# What a Minibinder Needs to Hold a HicB Family Protein

The target is a HicB family protein from Pseudomonadota, and the binder is a 93-residue minibinder.

Target sequence: MSDFLKYKGYLGSVEYSADDNCLFGKVMFIKSLLMYEGETLQELEEMFHETIDEYLADCEAEGIKPNVPCSGVLNLRLGHSRHLAVAEQANKLGVSINELICSAIDTRLNLCPPNGL

Starting binder sequence: DEAVEEFLAILAIAEEKIEELRRVYREARRGGREGDEEVEREIARIQDELIYLFRAARRVLRKIEKRRGEEGSAEYIALFRRNQRQVRQVPVQ

Co-folded model of the target and the binder:
Amino acid sequence: MSDFLKYKGYLGSVEYSADDNCLFGKVMFIKSLLMYEGETLQELEEMFHETIDEYLADCEAEGIKPNVPCSGVLNLRLGHSRHLAVAEQANKLGVSINELICSAIDTRLNLCPPNGL
Amino acid sequence: DEAVEEFLAILAIAEEKIEELRRVYREARRGGREGDEEVEREIARIQDELIYLFRAARRVLRKIEKRRGEEGSAEYIALFRRNQRQVRQVPVQ
Repeated sequence: MSDFLKYKGYLGSVEYSADDNCLFGKVMFIKSLLMYEGETLQELEEMFHETIDEYLADCEAEGIKPNVPCSGVLNLRLGHSRHLAVAEQANKLGVSINELICSAIDTRLNLCPPNGL
Repeated sequence: DEAVEEFLAILAIAEEKIEELRRVYREARRGGREGDEEVEREIARIQDELIYLFRAARRVLRKIEKRRGEEGSAEYIALFRRNQRQVRQVPVQ
């Protein structure tokens, strides 16, 4: 289990380098590589904030939409059997495949209290 | 001078890896494979290599700074920051 740094909706890793005796990390779950380092956790968090602020400023200056983590859209390779099972169950329950999958994710991750389920 | 040559060699390799990363993103987008597990693993591999390279370059840059001071190292600091910016810009949607 790892705790992420959090800033402006971005998540950042915290890693230790014994060779350099410093902390470092990268912004998680985005396409762009935003990396940072510091000698203390406080410095690391400051560099994480600065890296994100610089990235956002650069994107704005160039008219580029910044990459954000976890857009809410992802591609899944379910495989034939899972796809059939999900399609059959979604039809049986009268919901979309997307609805069924999101509900299963909520249950698995405990994101919502059960609503009579 | 040996430190400067080492620094420049590391950055040259990093530039090649940045271009490799650009190609992977471009091909994934063109083929509709964004978010594909195999593509994501390749991106992660290249990113880990880039992190290693930039950290190695920073270590050498610190040696250059110790010997020449900040003013004598200014052009190498600028080059390092330019490469950091390049890697951040790959590929922004």

Every structure and every outcome described here is computed by a model; none has been measured in an experiment.

## 1. F54V/R88Q

The first design changes two binder positions. F54, on helix 2, packs against the target's M35, a strand residue. R88, on helix 3, does more: its side chain forms a salt bridge with the target's E54 and lies against L34, while its backbone hydrogen-bonds to S32. The mutations shorten the phenylalanine to valine and replace the arginine with neutral glutamine.

For F54V/R88Q, predicted binding to the target is lower, so the starting design remains the current lead. V54 still reaches target M35, and the binder's I51 now touches it too. Q88 keeps only L34, losing both the salt bridge and the backbone hydrogen bond. The lost charge pairing with E54 may account for the drop, though the two mutations are not tested separately here.

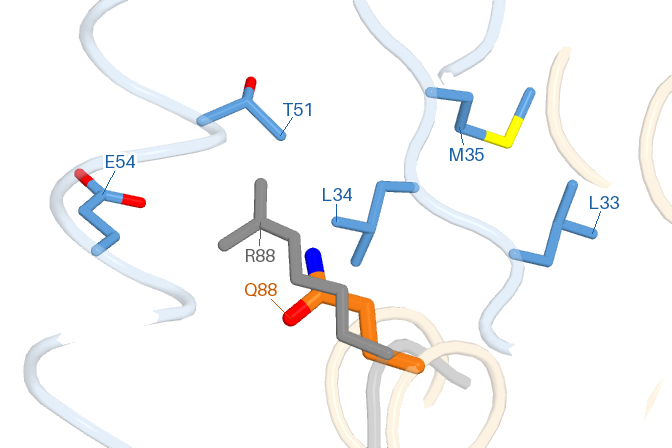
Close-up of R88Q on the binder, with the old side chain in gray, the new one in orange and target residues L33, L34, M35, T51 and E54 in blue. Dashes in these pictures mark polar contacts in a single prediction; some don't hold up in repeat predictions, and the text doesn't count them.

## 2. Q47N/I51P

Both mutations fall on helix 2, where the binder faces the target's L33 loop. In the current lead, the Q47 side chain hydrogen-bonds to the backbone of target K31 and packs on L33, and I51 also packs on L33. Q47N shortens the amide side chain by one carbon; I51P puts a proline within the helix.

Introducing Q47N/I51P into the binder is predicted to leave its affinity for the target about the same, and the lead is kept. N47 has only slight contact with target K31 and L33, whereas P51 covers both L33 and M35. Elsewhere, binder R55 loses a hydrogen bond to S17 and R59 no longer packs on D20. The added contact with M35 may offset some of these losses. Proline is usually a risk inside a helix, so the flat result is no general license for it.

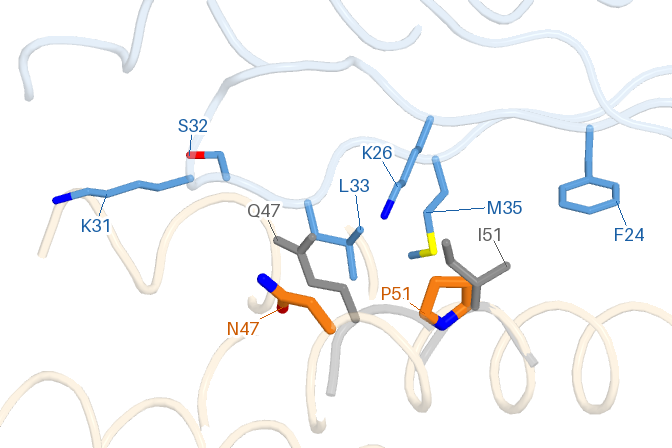
Close-up of the binder's Q47N and I51P with target residues F24, K26, K31, S32, L33 and M35.

## 3. F54R

This design returns to F54 alone. The phenylalanine's one contact is with target M35, and the mutation replaces its ring with a long, positively charged arginine.

The predicted outcome of F54R is a complex about as stable as before, so it is not carried forward. R54 still packs on target M35, and binder residues I51 and R55 now join it there. Arginine's long hydrocarbon portion can lie against a methionine much as a ring can, which probably explains why the change costs so little.

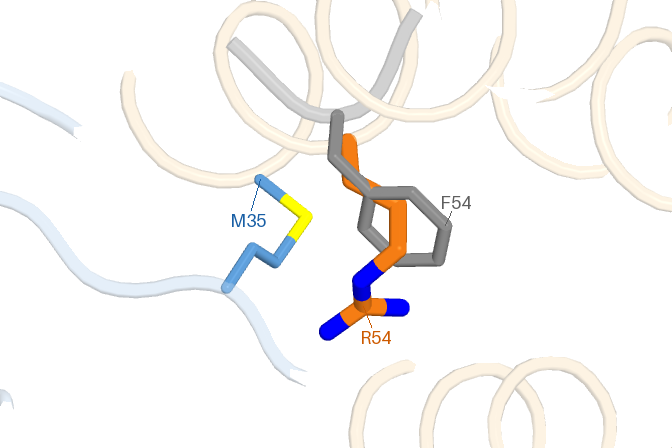
Close-up of F54R on the binder beside target residue M35.

## 4. R88L

Here position 88 changes by itself. The current lead still has R88, with its salt bridge to target E54, its packing on L34 and its backbone hydrogen bond to S32. Leucine is greasy and uncharged.

The binder carrying R88L is predicted to underperform the current lead, which stays in place. L88 holds on to target L34 but loses the other two contacts. New contacts appear elsewhere, with binder D48 forming a salt bridge to K26 and I51 packing on M35, yet they do not rescue the design. As with glutamine, the likely problem is that leucine cannot pair with the charge on E54.

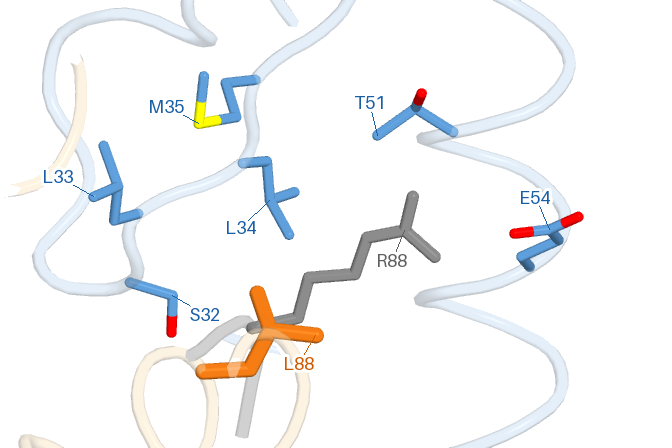
Close-up of R88L on the binder with target residues S32, L33, L34, M35, T51 and E54.

## 5. A56Q/R88W

Position 88 changes again, this time to tryptophan, together with A56 on helix 2. A56 has no steady contact with the target, and glutamine gives it a longer, polar side chain. R88 has the same three contacts as before.

Here is the call for A56Q/R88W: predicted binding is up, and both mutations are carried into the new current lead. Q56 hydrogen-bonds to target D20. W88 gives up the salt bridge but keeps the backbone hydrogen bond to S32 and spreads over L34, E54, Y55 and D58. Binder Q47 and R55 each lose a hydrogen bond, to K31 and S17 respectively. The broad aromatic surface of tryptophan plausibly makes up for the lost charge, but the gain belongs to the pair, since neither mutation is tested alone.

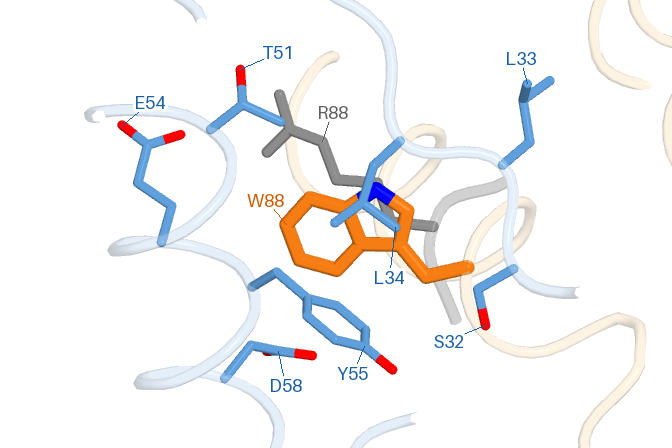
Close-up of R88W on the binder with target residues S32, L33, L34, T51, E54, Y55 and D58.

## 6. L50K/R58G

Two more helix 2 positions change. L50 packs on the target's L33, and R58 forms a salt bridge with E37. The mutations put a charged lysine at 50 and reduce residue 58 to glycine, which has no side chain.

In simulations of the complex with the target, the L50K/R58G variant is predicted to bind far less favorably than the current lead, which is retained. K50 still touches target L33, but G58 has no steady contact and the binder shifts its pose. R55 and R62 both pick up salt bridges to E37, while Q56 and R59 lose contacts with D20. Removing the side chain at 58 may leave a gap that the neighboring arginines fill only in part; the share owed to L50K is unknown.

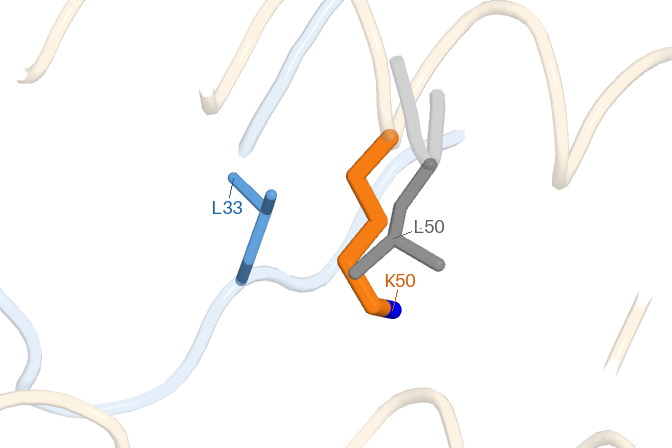
Close-up of L50K on the binder beside target residue L33.

## 7. R85P/Q89D

This design moves to helix 3. R85 packs on target D58 and forms a salt bridge with it. Q89, one turn further along, has only slight contact with D58 and I64. The mutations introduce a proline at 85 and an acidic residue at 89.

For R85P/Q89D, predicted binding to the target is far lower, and the current lead stands. The model cannot settle on a reliable placement for the variant, so no new contacts can be described. Proline commonly disrupts helices, which is a reasonable suspect here, but aspartate near the acidic D58 could also hurt, and the two effects cannot be separated.

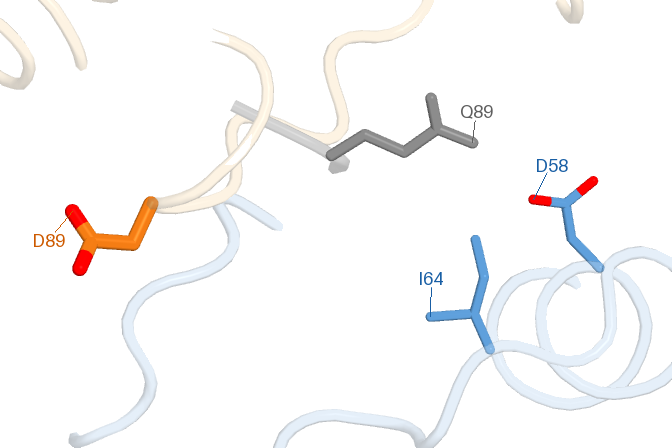
Close-up of Q89D on the binder, with the variant laid onto the earlier design's pose, and target residues D58 and I64.

## 8. W88R/Q89R

Tryptophan 88 goes back to arginine, and Q89 becomes arginine as well. In the current lead, W88 covers target L34, E54, Y55 and D58 and makes its backbone hydrogen bond to S32, while Q89 contributes little.

Introducing W88R/Q89R is predicted to leave the binder's affinity for the target about the same, so W88 and Q89 stay. R88 keeps the backbone hydrogen bond and the packing on L34 and Y55, and forms salt bridges with E54 and D58. R89 adds another with target E62. Here, charge pairing with this acidic stretch seems able to stand in for aromatic coverage, although R89 may be helping.

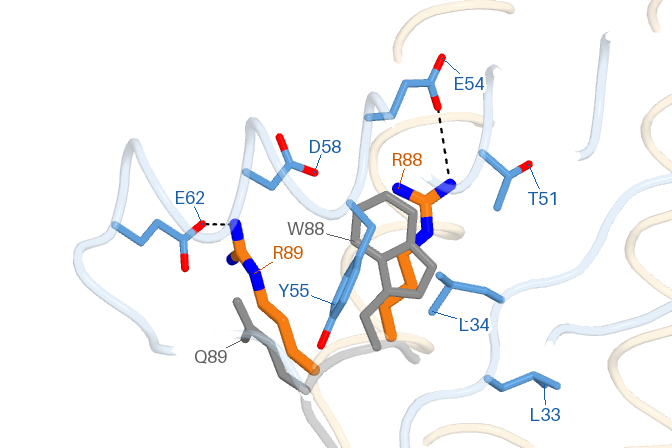
Close-up of the binder's W88R and Q89R with target residues L33, L34, T51, E54, Y55, D58 and E62.

## 9. R59Y

R59, on helix 2, packs on the target's loop residue D20 and forms a salt bridge with it. The single mutation replaces this arginine with tyrosine, which is large but uncharged.

The predicted outcome of R59Y is a less stable complex with the target, and R59 is kept. Y59 finds no steady contact, and binder Q47 also loses a hydrogen bond to K26. The simplest reading is that this spot needs a positive charge to answer D20, which an aromatic ring does not supply.

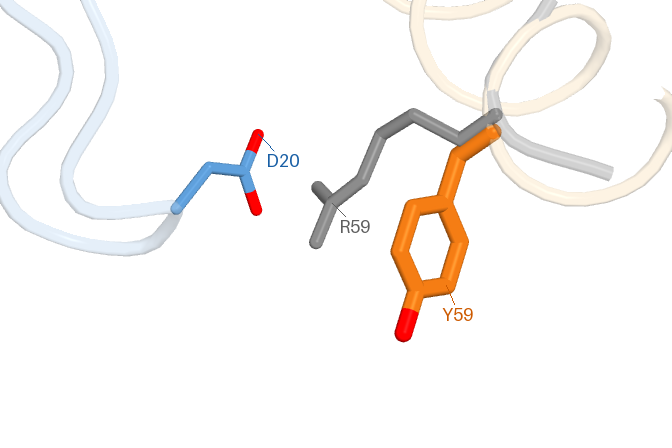
Close-up of R59Y on the binder beside target residue D20.

## 10. Q47E

Q47 now hydrogen-bonds to the target's K26 and packs on L33. The mutation swaps its neutral amide for a negatively charged carboxylate of nearly the same size.

The binder carrying Q47E is predicted to perform about as well as the current lead, and Q47 stays. E47 still packs on target L33 but makes no hydrogen bond to K26, despite the opposite charges. That contact probably contributes little to the predicted binding.

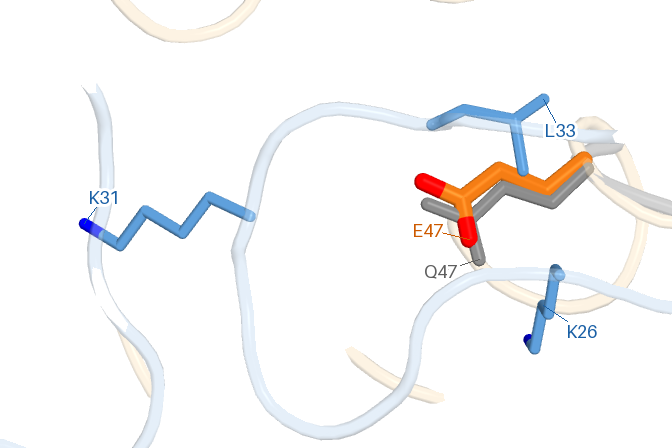
Close-up of Q47E on the binder with target residues K26, K31 and L33.

## 11. R58F

R58 is back in play, this time alone. Its contact in the current lead is a salt bridge with target E37. Phenylalanine gives up the charge for a flat, greasy ring.

Here is the call for R58F: predicted binding is up, and the mutation joins A56Q and R88W in the new current lead. F58 packs across target C22, E37, G38 and E39. Nearby, binder R55 now packs on S17, and R62 packs on E39 and forms a salt bridge with it. A few contacts disappear, among them Q47's hydrogen bond to K26. The ring's wider coverage of the target likely outweighs the single salt bridge.

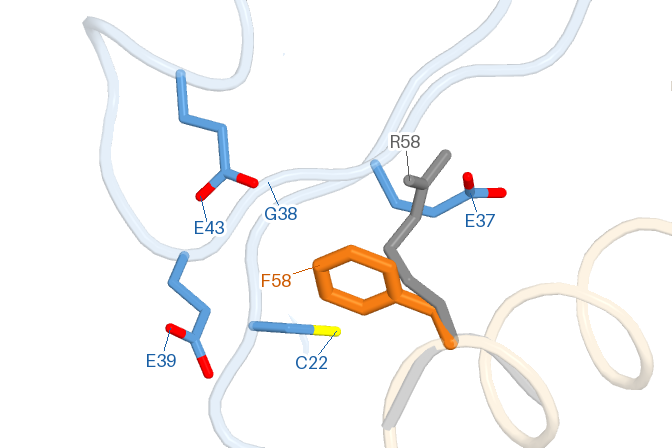
Close-up of R58F, with the old binder laid onto the new pose, and target residues C22, E37, G38, E39 and E43.

## 12. R55G/P91E

In the current lead, R55 on helix 2 packs on target S17, D20, C22 and F24 and forms a salt bridge with D20. P91, near the end of the binder, packs on K31 and S32. The mutations strip residue 55 down to glycine and make residue 91 acidic.

In simulations of the complex with the target, the R55G/P91E variant is predicted to bind less favorably than the current lead, which does not change. G55 keeps only a trace of contact with D20. E91 still packs on S32 and adds a hydrogen bond to it, but loses K31. Binder L50, Q56 and W88 each drop a contact as well. Glycine can neither cover this surface nor pair with D20, a probable part of the loss, though P91E is not ruled out.

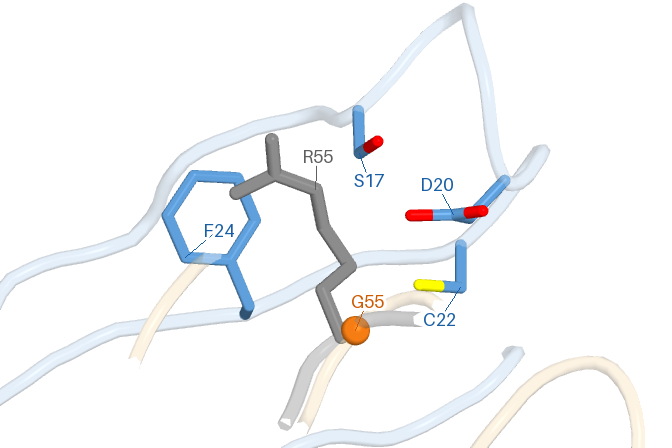
Close-up of R55G on the binder with target residues S17, D20, C22 and F24.

## 13. F54K/Q84H

F54 packs on the target's M35, as it has throughout. Q84, on helix 3, hydrogen-bonds to E37. The mutations bring in lysine at 54 and histidine at 84.

For F54K/Q84H, predicted binding to the target is lower, and neither mutation is kept. K54 still packs on target M35. H84 leaves E37 and instead hydrogen-bonds to the backbone of M35, packing on M35 and T51. Binder R81 loses M47 and Q89 loses I64, while W88 gains a hydrogen bond to D58. The contacts gained and lost look nearly balanced, so they do not clearly explain the result.

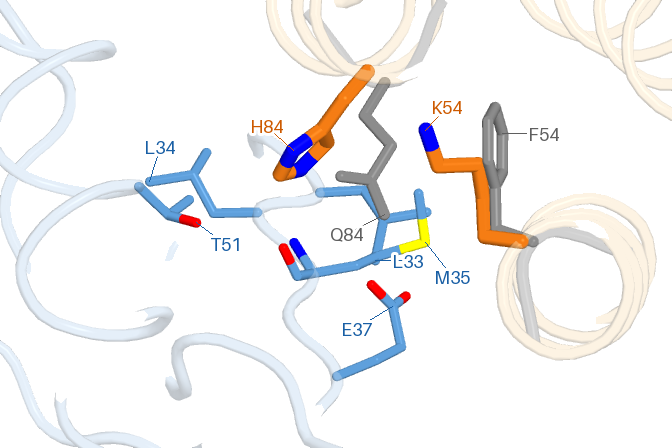
Close-up of the binder's F54K and Q84H with target residues L33, L34, M35, E37 and T51.

## 14. Q84S

Position 84 is now changed alone. Q84 offers its hydrogen bond to target E37, and serine is also polar but much shorter.

Introducing Q84S into the binder is predicted to decrease its affinity for the target, so Q84 remains. S84 loses E37 and only grazes M35. Binder R85 gains a salt bridge with D58, but L50, R81 and Q89 each lose a contact. Serine is probably too short to reach E37.

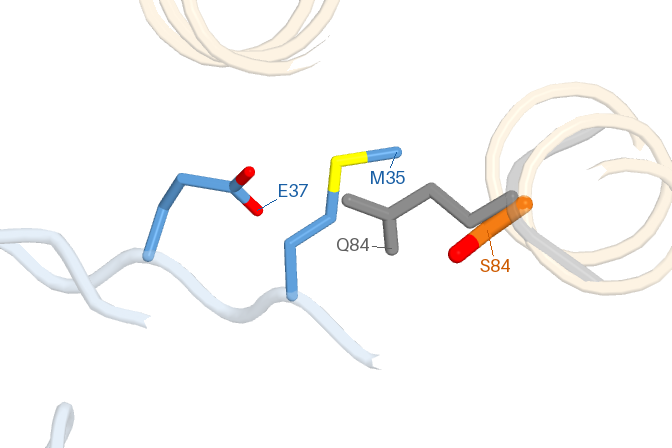
Close-up of Q84S on the binder with target residues M35 and E37.

## 15. R85Y/W88Y

Two helix 3 residues become tyrosine. R85 has only slight contact with target E54 in the current lead. W88 is well engaged, packing on L34, T51, E54, Y55 and D58, with its backbone hydrogen-bonded to S32.

The predicted outcome of R85Y/W88Y is a much less stable complex, and the current lead holds. The pose shifts: Y85 takes over much of the old W88 site, touching L34, Y55 and D58 and hydrogen-bonding to S32 through its backbone, while Y88 packs only on K31. Binder Q47 and L50 both lose L33. The new tyrosine at 85 may compete for the site W88 occupied, but the pair cannot be untangled.

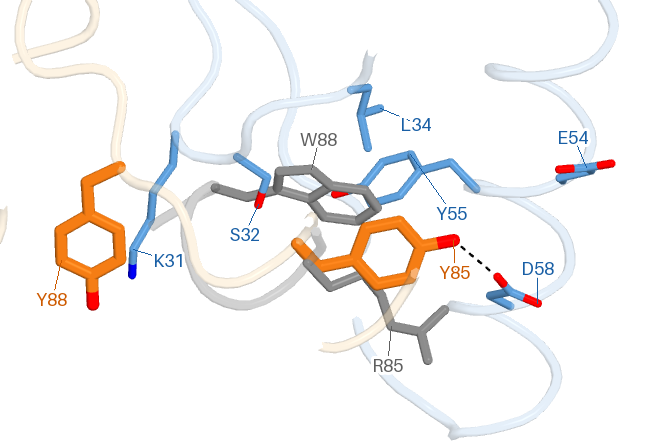
Close-up of the binder's R85Y and W88Y, with the old binder laid onto the new pose, and target residues K31, S32, L34, E54, Y55 and D58.

## 16. Q84D

Q84 and its hydrogen bond to target E37 are tested once more, with aspartate bringing a negative charge.

The binder carrying Q84D is predicted to fall far short of the current lead, and Q84 stays. D84 loses E37 and barely meets M35. Around it, binder R55 and F58 both lose their packing on C22. Aspartate is shorter than glutamine and shares E37's negative charge, so repulsion is a likely cause.

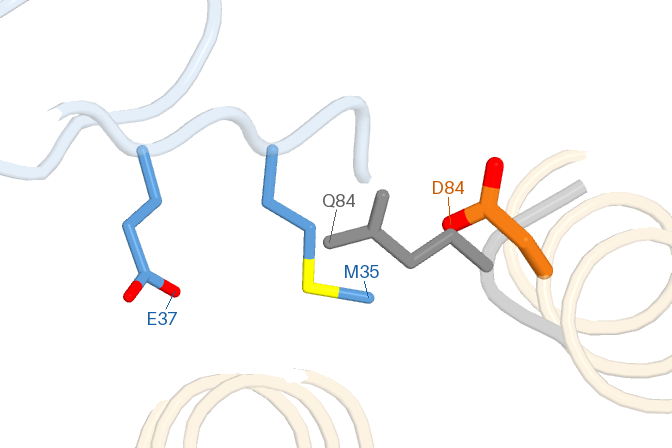
Close-up of Q84D on the binder with target residues M35 and E37.

## 17. Q56E/F58I

The last design alters two helix 2 residues of the current lead. Q56 hydrogen-bonds to target D20, and F58 packs on C22, E37, G38 and E39. The mutations make residue 56 acidic and trade the ring at 58 for a smaller, branched isoleucine.

Here is the call for Q56E/F58I: predicted binding is sharply down, and neither mutation is adopted. E56 places a negative charge close to that of D20, and I58 keeps only a faint contact with E37. Binder L50, I51 and R55 each lose a packing contact too. Like-charge repulsion and the loss of aromatic coverage could both contribute; their shares remain unknown.

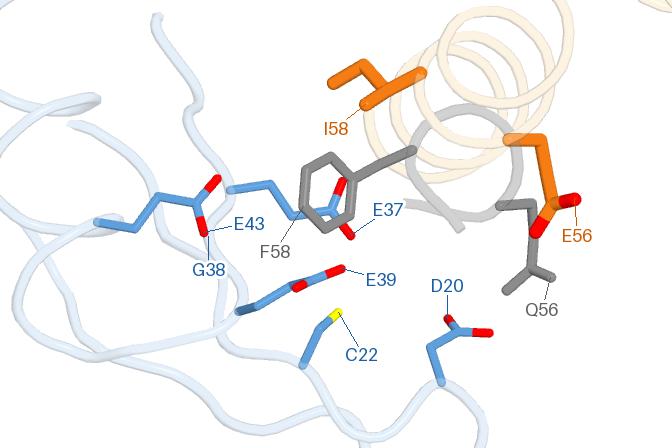
Close-up of the binder's Q56E and F58I with target residues D20, C22, E37, G38, E39 and E43.

The overall best is therefore the design from section 11, carrying A56Q, R58F and R88W. It is predicted to bind far better than the starting design.

Final binder sequence: DEAVEEFLAILAIAEEKIEELRRVYREARRGGREGDEEVEREIARIQDELIYLFRQAFRVLRKIEKRRGEEGSAEYIALFRRNQRQVWQVPVQ

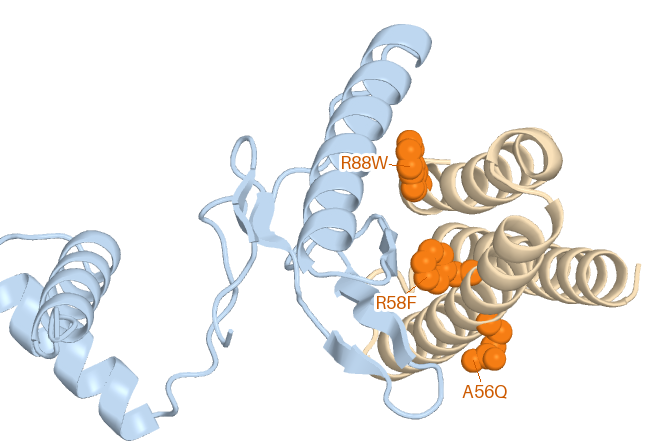
The whole final complex, with the target in pale blue, the binder in pale orange and the side chains that differ from the start as orange spheres.

## What this target wants from a binder

The predictions favor a binder that answers the target's acidic residues with positive or neutral polar groups and covers the surface between them with broad side chains.

On helix 2, position 59 wants arginine to pair with target D20. R55 serves the same residue and also packs on the strands beside it; glycine there appears only in a losing pair. Q56 suits D20 as a neutral partner. Position 58 favors phenylalanine, which beats arginine in a direct comparison; glycine and isoleucine both fare badly, though each arrives with a second mutation.

On helix 3, glutamine at 84 is well supported: serine is worse and aspartate much worse, each tested alone. Position 88 favors a large side chain that engages E54, Y55 and D58. Tryptophan and arginine both appear workable, while leucine, tested alone, falls short.

Positions 47 and 54 are more forgiving, provided contact with L33 and M35 is kept. Q47E and F54R are each neutral when tested alone, in earlier versions of the binder.

The main things to avoid are acids facing D20 or E37 and small side chains where broad contact is needed. Proline at 85 is also best avoided, though that warning rests on a paired result. R62, R81, V87 and V92 also touch the target in the final model, but they are never varied, so their importance remains untested.